# Reading an antibody interface with a DUF6950 protein

An arginine sits between two glycines in a loop of our target, a DUF6950 domain-containing protein from Enterobacteriaceae. Strands bearing aromatic and aliphatic side chains lie nearby. The binder is an antibody Fv, numbered sequentially along each chain.

Target: MLNQDYIKQALITDFINETVGHQFEYGKYDCNLQMVKLVDILTGSDHYQKLHNKYSCPKTGFALSKKEIGFTDTMSFINHYFDQEELPSFDNGNILVFSQKQRNKKTYHVALVYSGYALAVNGRGVYQMVPASMVEYESSWRIKPCQ

Starting design: VH: QVQLPESGPRLVKPSETLSLTCSVSGESINSRYAWWTWIRQHPGKGLEWIGNIEYTGTTDYSPSLKTRLTISIDTSKNQFYLRLNSATAADTAVYYCARYQLNKIRDKSSYLVMDVWGQGTTVTVSS VL: DIVMTQSPLSLPVTPGEPASISCRSSQSLPEYTAVNDIDWYLQKPGQSPQLLIYLIAFRFSGVPDRFSGSGSGTYFTLKISRVEAEDVGVYYCMQISLHTDTFGQGTKVEIK

Co-folded model of the target and the binder:
Amino acid sequence: MLNQDYIKQALITDFINETVGHQFEYGKYDCNLQMVKLVDILTGSDHYQKLHNKYSCPKTGFALSKKEIGFTDTMSFINHYFDQEELPSFDNGNILVFSQKQRNKKTYHVALVYSGYALAVNGRGVYQMVPASMVEYESSWRIKPCQ
Amino acid sequence: QVQLPESGPRLVKPSETLSLTCSVSGESINSRYAWWTWIRQHPGKGLEWIGNIEYTGTTDYSPSLKTRLTISIDTSKNQFYLRLNSATAADTAVYYCARYQLNKIRDKSSYLVMDVWGQGTTVTVSS
Amino acid sequence: DIVMTQSPLSLPVTPGEPASISCRSSQSLPEYTAVNDIDWYLQKPGQSPQLLIYLIAFRFSGVPDRFSGSGSGTYFTLKISRVEAEDVGVYYCMQISLHTDTFGQGTKVEIK
Repeated sequence: MLNQDYIKQALITDFINETVGHQFEYGKYDCNLQMVKLVDILTGSDHYQKLHNKYSCPKTGFALSKKEIGFTDTMSFINHYFDQEELPSFDNGNILVFSQKQRNKKTYHVALVYSGYALAVNGRGVYQMVPASMVEYESSWRIKPCQ
Repeated sequence: QVQLPESGPRLVKPSETLSLTCSVSGESINSRYAWWTWIRQHPGKGLEWIGNIEYTGTTDYSPSLKTRLTISIDTSKNQFYLRLNSATAADTAVYYCARYQLNKIRDKSSYLVMDVWGQGTTVTVSS
Repeated sequence: DIVMTQSPLSLPVTPGEPASISCRSSQSLPEYTAVNDIDWYLQKPGQSPQLLIYLIAFRFSGVPDRFSGSGSGTYFTLKISRVEAEDVGVYYCMQISLHTDTFGQGTKVEIK
């Protein structure tokens, strides 16, 4: 095994542990930022720090994402970096995708999978790790091979 | 091991303030992985959530009690407190403190659970 | 406000028989919520409540395997496959929500 594989695992675990117990908050602790951070760790990109602490609502967040990293919405980012799984594997670095329809808009959310668990917002609005099978997801996605 | 003894006056006169202390032993109250909780139980009745406080001082209150309720925290004393203003006989209950705990992942999962409860203290509101 | 409705409120049982308790939530969770955090507690006579089940279906440490939880959406169930004398007490479901935590009314389980 390469030292970089252990380094990536440690970086993901440290990020998860820093996130657990924090309240969901757009621009600080939100599922899009977590997905962006995961992608940065796995691919060596530098998206997270261009977005983190620089927006406070979905509208401004998506506008900033378009400007700074070239992605206009959650699903365009997912389709770029991830392949959809037919059956969920719950492997490290996978994401689970679910949506909510409010008024006439569909909003996508993600839960990061690690060690058979998912980093998920509970009913209190707090991030915790739960068994990945407990998330009511609509689709499961795996990181694309090295790009 | 974590313990959460409740303390305070057992008899409160109507219109006065009901005040209780929860003393936390066996761990620091200054943790982002915990919420400190007050719960009460009226005679012969079920459990009623009162409110939570985080180590930062951030609170959530039961809507039915919100206008009379203050929960506070003193991390230097490892204690958190309940104040319920304008007490009435309807506030007569056993009062519990409890901890919600998220366990930090080192090699394990974390869960939000209310796994530690105080023994409860009976407060009577009467003349 | 979230309301948790338990049924039945009183459950007399014969030792060795199964028992089932239901809980219905009026649920109001934020759009970004990924899991519904439903817990079950037992309060034995003269004791503080103790955790049995968390996250709908997971037994807390030391809880016998005769206890099981299930459910989804707004409807959740606690089952005891074979009731023992030590299982008497009041059972509560609880839902964690954004700004409130809500207990059900309780189900008193008694030996006939």

Every structure here, and every gain, loss or tie, is a computed estimate and not a measurement. Each design mutates the working design, the best so far, and is compared with it.

## Design 1

Problem: Light-chain T33 touches target N122, while A34 rests on target F98 and A120. What follows from T to L at position 33 with A to Y at position 34?

Solution: The design ranks about the same, so neither mutation is kept. L33 also reaches target G123, and Y34 hydrogen-bonds to target H109. There seems to be room for bulk, but no net reward.

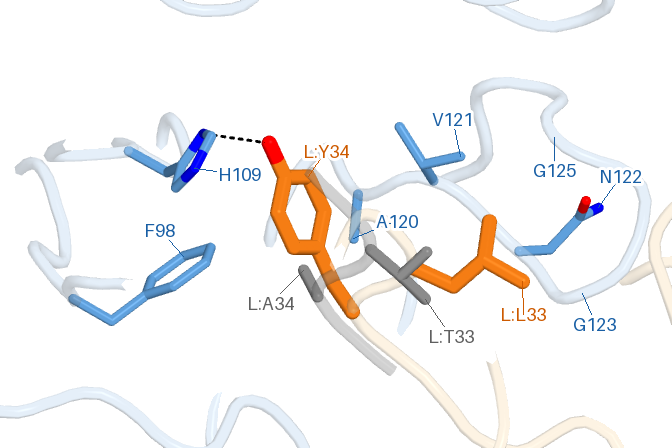
Light-chain T to L at position 33 and A to Y at position 34 near target F98, H109 and N122, with old side chains gray, new ones orange and target residues blue. These views use one predicted model apiece and draw its polar contacts as dashes; some don't hold up in repeat predictions, and the text doesn't count them.

## Design 2

Problem: Light-chain E31 hydrogen-bonds to target Y26 and lies against Q100, Q102 and H109. How does E to K at position 31 fare?

Solution: Predicted binding is essentially unchanged, and E31 stays. The lysine only grazes target Q100 and Q102, suggesting that the glutamate's contacts are dispensable.

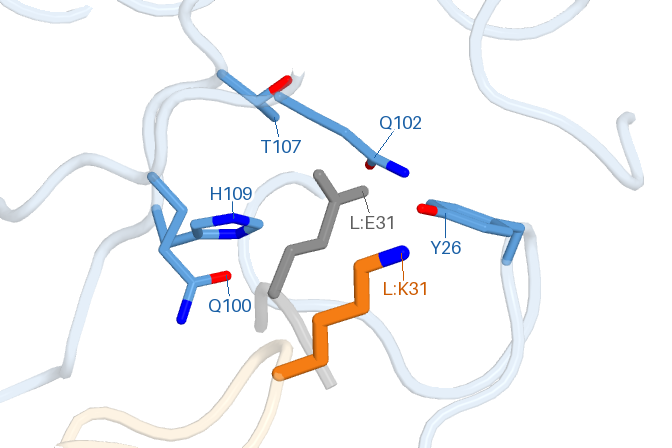
Light-chain E to K at position 31, with target Y26, Q100, Q102 and H109.

## Design 3

Problem: Light-chain L98 makes a backbone hydrogen bond with target G123. What does L to F at position 98 do?

Solution: The ranking holds level, and the mutation is dropped. The backbone bond survives, and the ring's new contact with target G125 apparently adds little.

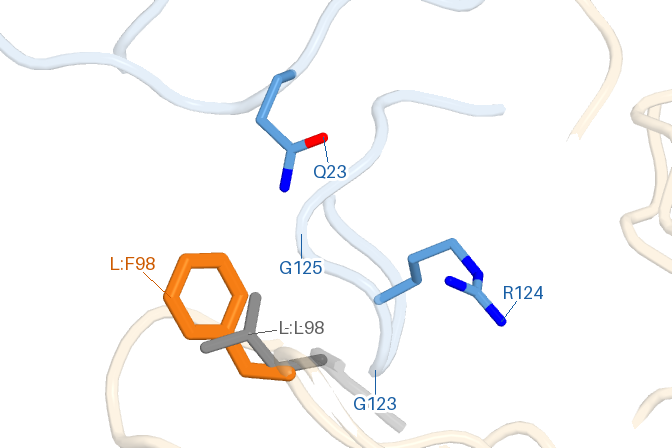
Light-chain L to F at position 98, with target G123, R124 and G125.

## Design 4

Problem: Heavy-chain Y33 contacts target N17 and V20; heavy-chain Y111 contacts target Y117 and P131. What about Y to R at position 33 with Y to N at position 111?

Solution: The design ranks about equally, and the tyrosines stay. Both replacements merely brush the target, so these rings may contribute less than their contacts imply.

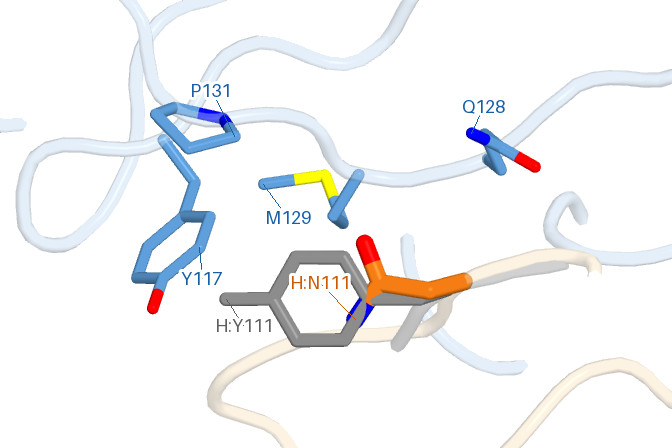
Heavy-chain Y to N at position 111, with target Y117, Q128, M129 and P131.

## Design 5

Problem: Heavy-chain Y100 grazes target R124, and light-chain L98 bonds through its backbone to target G123. What comes of heavy-chain Y to H at position 100 with light-chain L to P at position 98?

Solution: This is a better predicted binder and becomes the working design. H100 hydrogen-bonds to target R124, while P98 gives up the backbone bond and leans on that same arginine. An uncharged histidine can accept a hydrogen bond from arginine, and proline offers nonpolar surface. Either mutation, or both, could explain the gain.

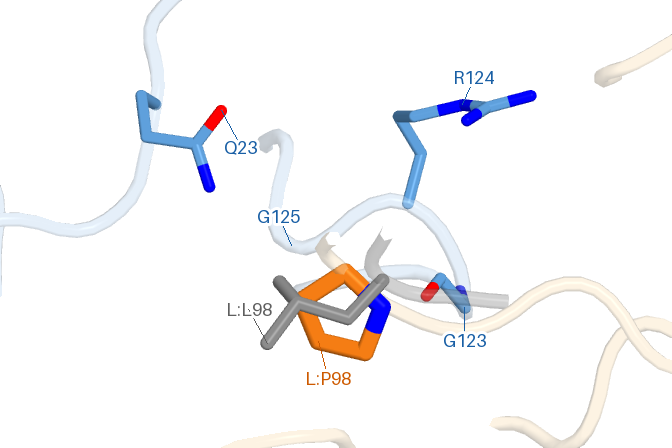
Light-chain L to P at position 98, with target G123, R124 and G125.

## Design 6

Problem: Light-chain A34 touches target F98 and A120 and pairs backbones with V121. What happens with A to P at position 34?

Solution: The ranking is much the same, so alanine remains. Proline keeps the packing, adds target V135, and trades the V121 backbone bond for one with target E136, perhaps an even exchange.

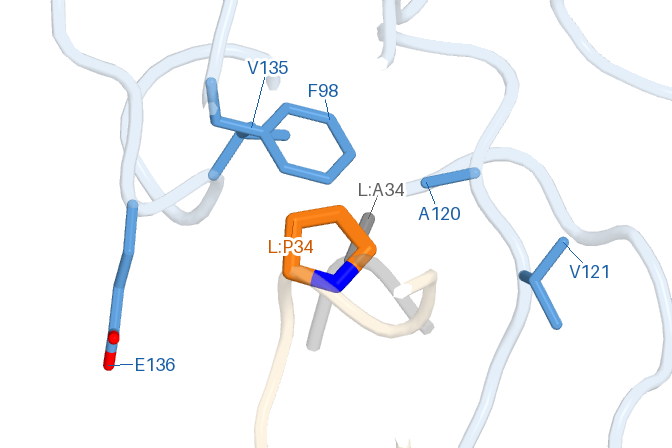
Light-chain A to P at position 34, with target F98, A120, V121, V135 and E136.

## Design 7

Problem: Light-chain T33 sits against target N122. How does T to V at position 33 compare?

Solution: We expect a stronger binder, and valine is carried forward. It still touches target N122, and light-chain E31 now reaches target T107. Swapping a hydroxyl for a methyl may suit this spot while preserving the branched shape, though the contacts hardly explain the gain.

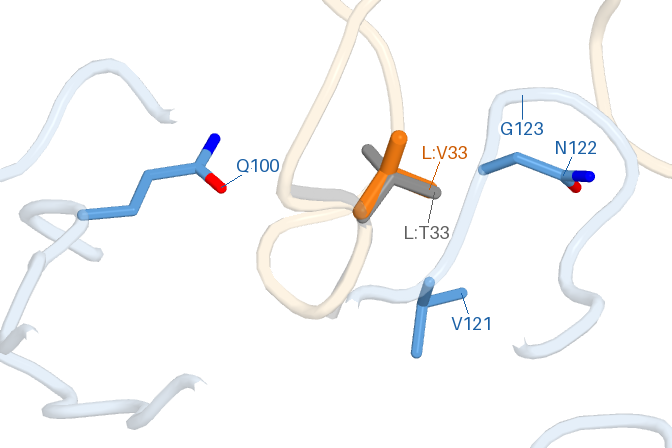
Light-chain T to V at position 33, with target V121, N122 and G123.

## Design 8

Problem: Heavy-chain R32 hydrogen-bonds to target H22 and the V20 backbone; light-chain Y32 lies on target F24 and V121. What results from heavy-chain R to G at position 32 with light-chain Y to L at position 32?

Solution: The design ranks worse and is set aside. G32 has no lasting contact. L32 keeps target F24 and gains a backbone bond to Q100, but loses V121. The missing arginine, the missing ring or both may be responsible.

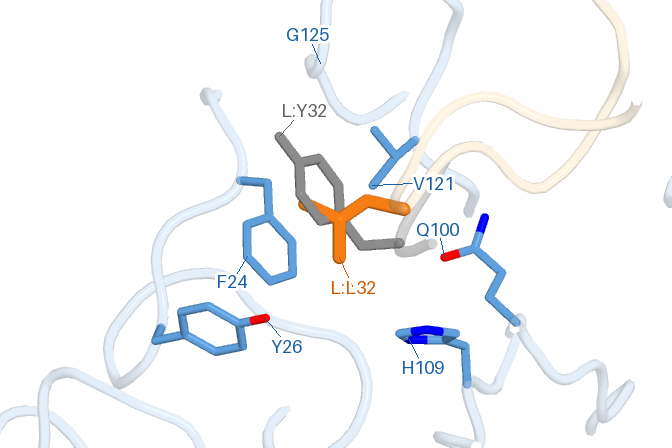
Light-chain Y to L at position 32, with target F24, Q100 and V121.

## Design 9

Problem: Light-chain S97 only skims target G123 and R124. What is the effect of S to G at position 97?

Solution: Predicted binding stays about level, and serine is retained. Glycine skims the same residues. Light-chain I96 and P98 lose contact with target G123 while light-chain V33 gains it, which may balance out.

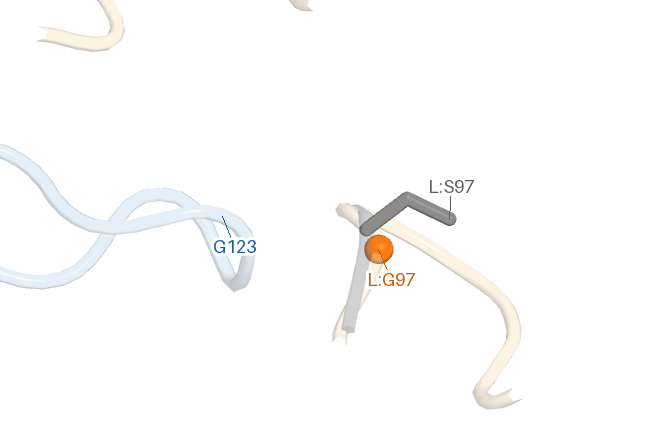
Light-chain S to G at position 97, with target G123.

## Design 10

Problem: Heavy-chain K108, in CDR-H3, makes only glancing contact with target M129. What does K to G at position 108 bring?

Solution: The design ranks better and becomes the working design. Glycine is just as remote, although heavy-chain K104 now touches target V20. Direct contacts do not explain this; losing a charge or freeing the loop's backbone might.

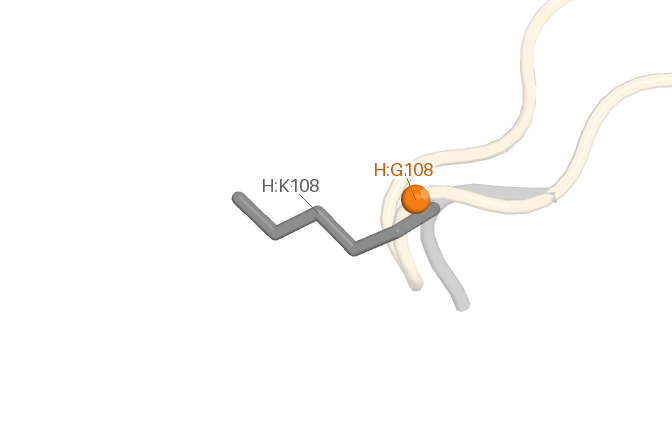
Heavy-chain K to G at position 108, with no target residue near enough to draw.

## Design 11

Problem: Light-chain N36 has no persistent target contact, and S97 skims target G123 and R124. What about N to A at position 36 with S to G at position 97?

Solution: The pair gives a poorer predicted binder and is not kept. Neither position changes its own contacts, but light-chain V35 loses target N122 and V130. An indirect effect on loop shape is plausible.

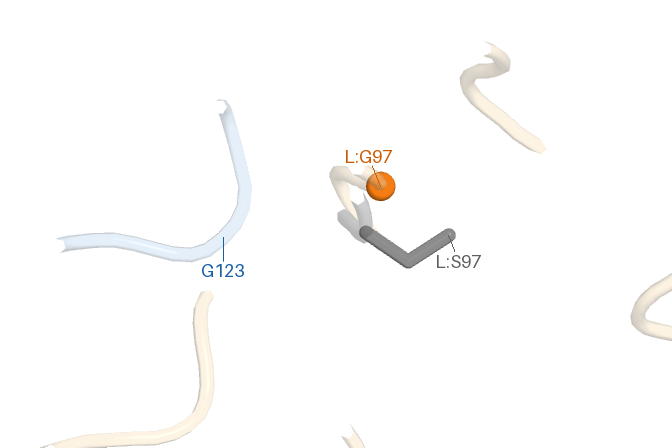
Light-chain S to G at position 97, beside target G123.

## Design 12

Problem: Light-chain Y32 rests on target F24 and V121, and light-chain D37 hydrogen-bonds to the target G123 backbone. What follows from Y to F at position 32 with D to K at position 37?

Solution: This is expected to be a far weaker binder, and both mutations are discarded. F32 preserves the ring contacts, whereas K37 loses G123 and only brushes target Q128. Suspicion falls on the lost bond and the positive charge near the arginine's loop, but neither mutation is tested alone.

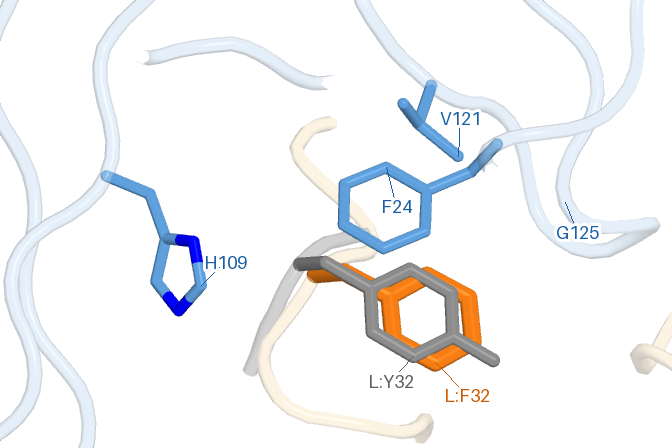
Light-chain Y to F at position 32, with target F24 and V121.

## Design 13

Problem: Light-chain S97 still skims target G123 and R124. How does S to G at position 97 fare alone, now that heavy-chain G108 is present?

Solution: It ranks worse, so serine stays. Glycine's own contacts match serine's and offer no explanation. A mutation that is neutral in design 9 carries a cost here, suggesting that the background matters, and it could account for design 11.

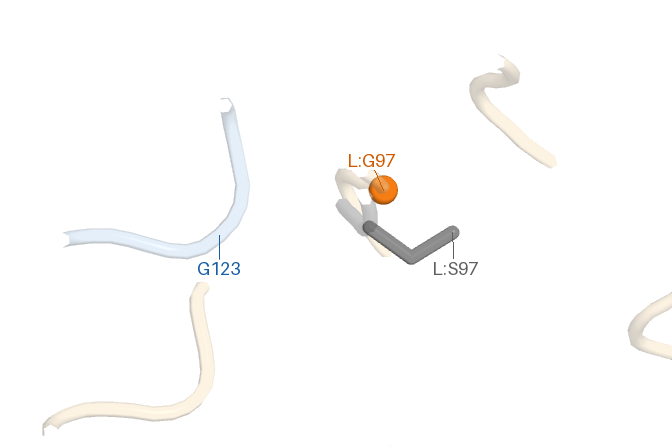
Light-chain S to G at position 97, near target G123.

## Design 14

Problem: Light-chain V35 touches target N122, V130, M134 and V135. What does V to F at position 35 do?

Solution: The result is a poorer predicted binder, and valine remains. The ring gains target A120, V121 and Q128 but leaves M134 and V135, and light-chain I56 also loses M134. A compact side chain probably fits this hydrophobic patch better.

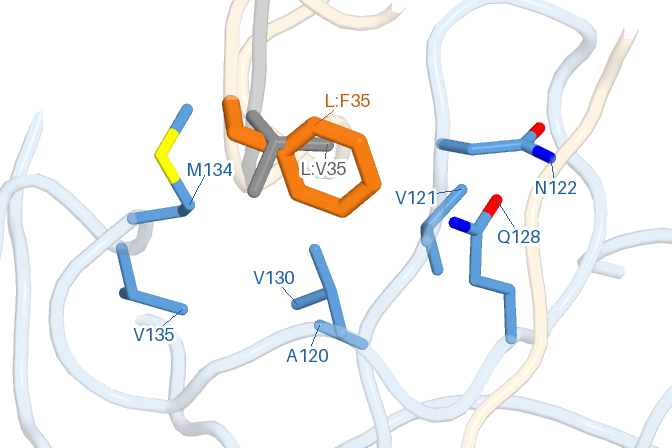
Light-chain V to F at position 35, with target A120, N122, V130, M134 and V135.

## Design 15

Problem: Light-chain P30 lightly brushes target Q100. What happens with P to F at position 30?

Solution: A weaker binder is expected, so proline stays. The phenylalanine finds no stable partner, and light-chain E31 loses target Q100. Proline may help by restraining the shape of CDR-L1.

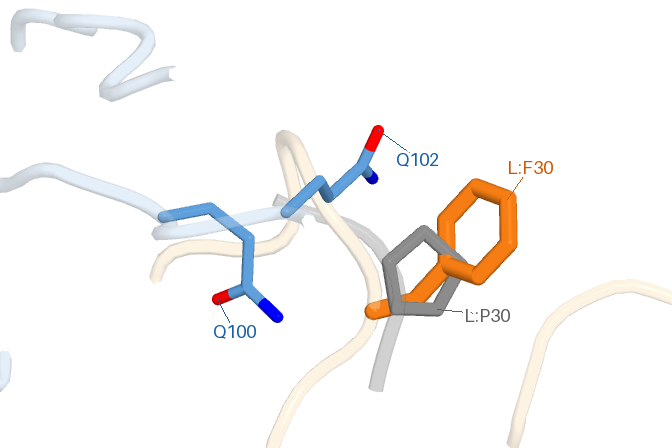
Light-chain P to F at position 30, with target Q100 and Q102.

## Design 16

Problem: Light-chain D101 forms a salt bridge with target R124. How does D to E at position 101 compare?

Solution: The two rank about the same, and aspartate is retained. Glutamate keeps the bridge, and heavy-chain D60 also pairs with the arginine. Either length of acid seems to serve.

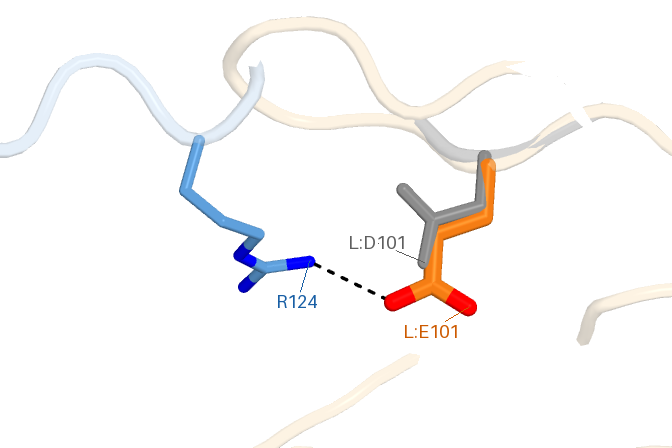
Light-chain D to E at position 101, with target R124.

## What the target wants

The best overall is design 10, a far better predicted binder than the start. It carries heavy-chain H100 and G108 with light-chain V33 and P98.

Final design: VH: QVQLPESGPRLVKPSETLSLTCSVSGESINSRYAWWTWIRQHPGKGLEWIGNIEYTGTTDYSPSLKTRLTISIDTSKNQFYLRLNSATAADTAVYYCARHQLNKIRDGSSYLVMDVWGQGTTVTVSS VL: DIVMTQSPLSLPVTPGEPASISCRSSQSLPEYVAVNDIDWYLQKPGQSPQLLIYLIAFRFSGVPDRFSGSGSGTYFTLKISRVEAEDVGVYYCMQISPHTDTFGQGTKVEIK

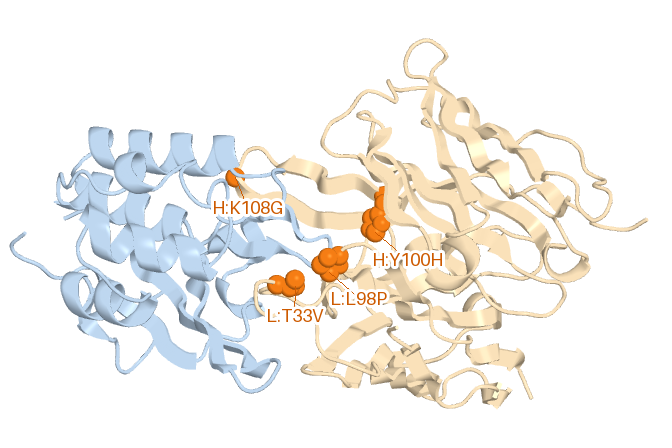
The final complex, with the target pale blue, the binder pale orange and side chains that differ from the start as orange spheres.

The predictions favor surrounding target R124 with an acid at light-chain 101, a hydrogen-bond acceptor at heavy-chain 100, and packing from heavy-chain W35 and light-chain I96. Histidine at heavy-chain 100 is supported only together with light-chain P98.

On the target's hydrophobic surface, they favor compact light-chain V35 against V130, M134 and V135, with light-chain L55, I56 and F58 also covering M134. Valine is preferred over threonine at light-chain 33, and glycine over lysine at heavy-chain 108. Light-chain 31, 34 and 101 tolerate the changes tried.

The predictions discourage phenylalanine at light-chain 30 or 35 and, in the final background, glycine at light-chain 97. On evidence from paired mutations only, they also favor keeping heavy-chain R32 against target H22, light-chain Y32 against target F24 and V121, and light-chain D37, rather than lysine, beside target G123.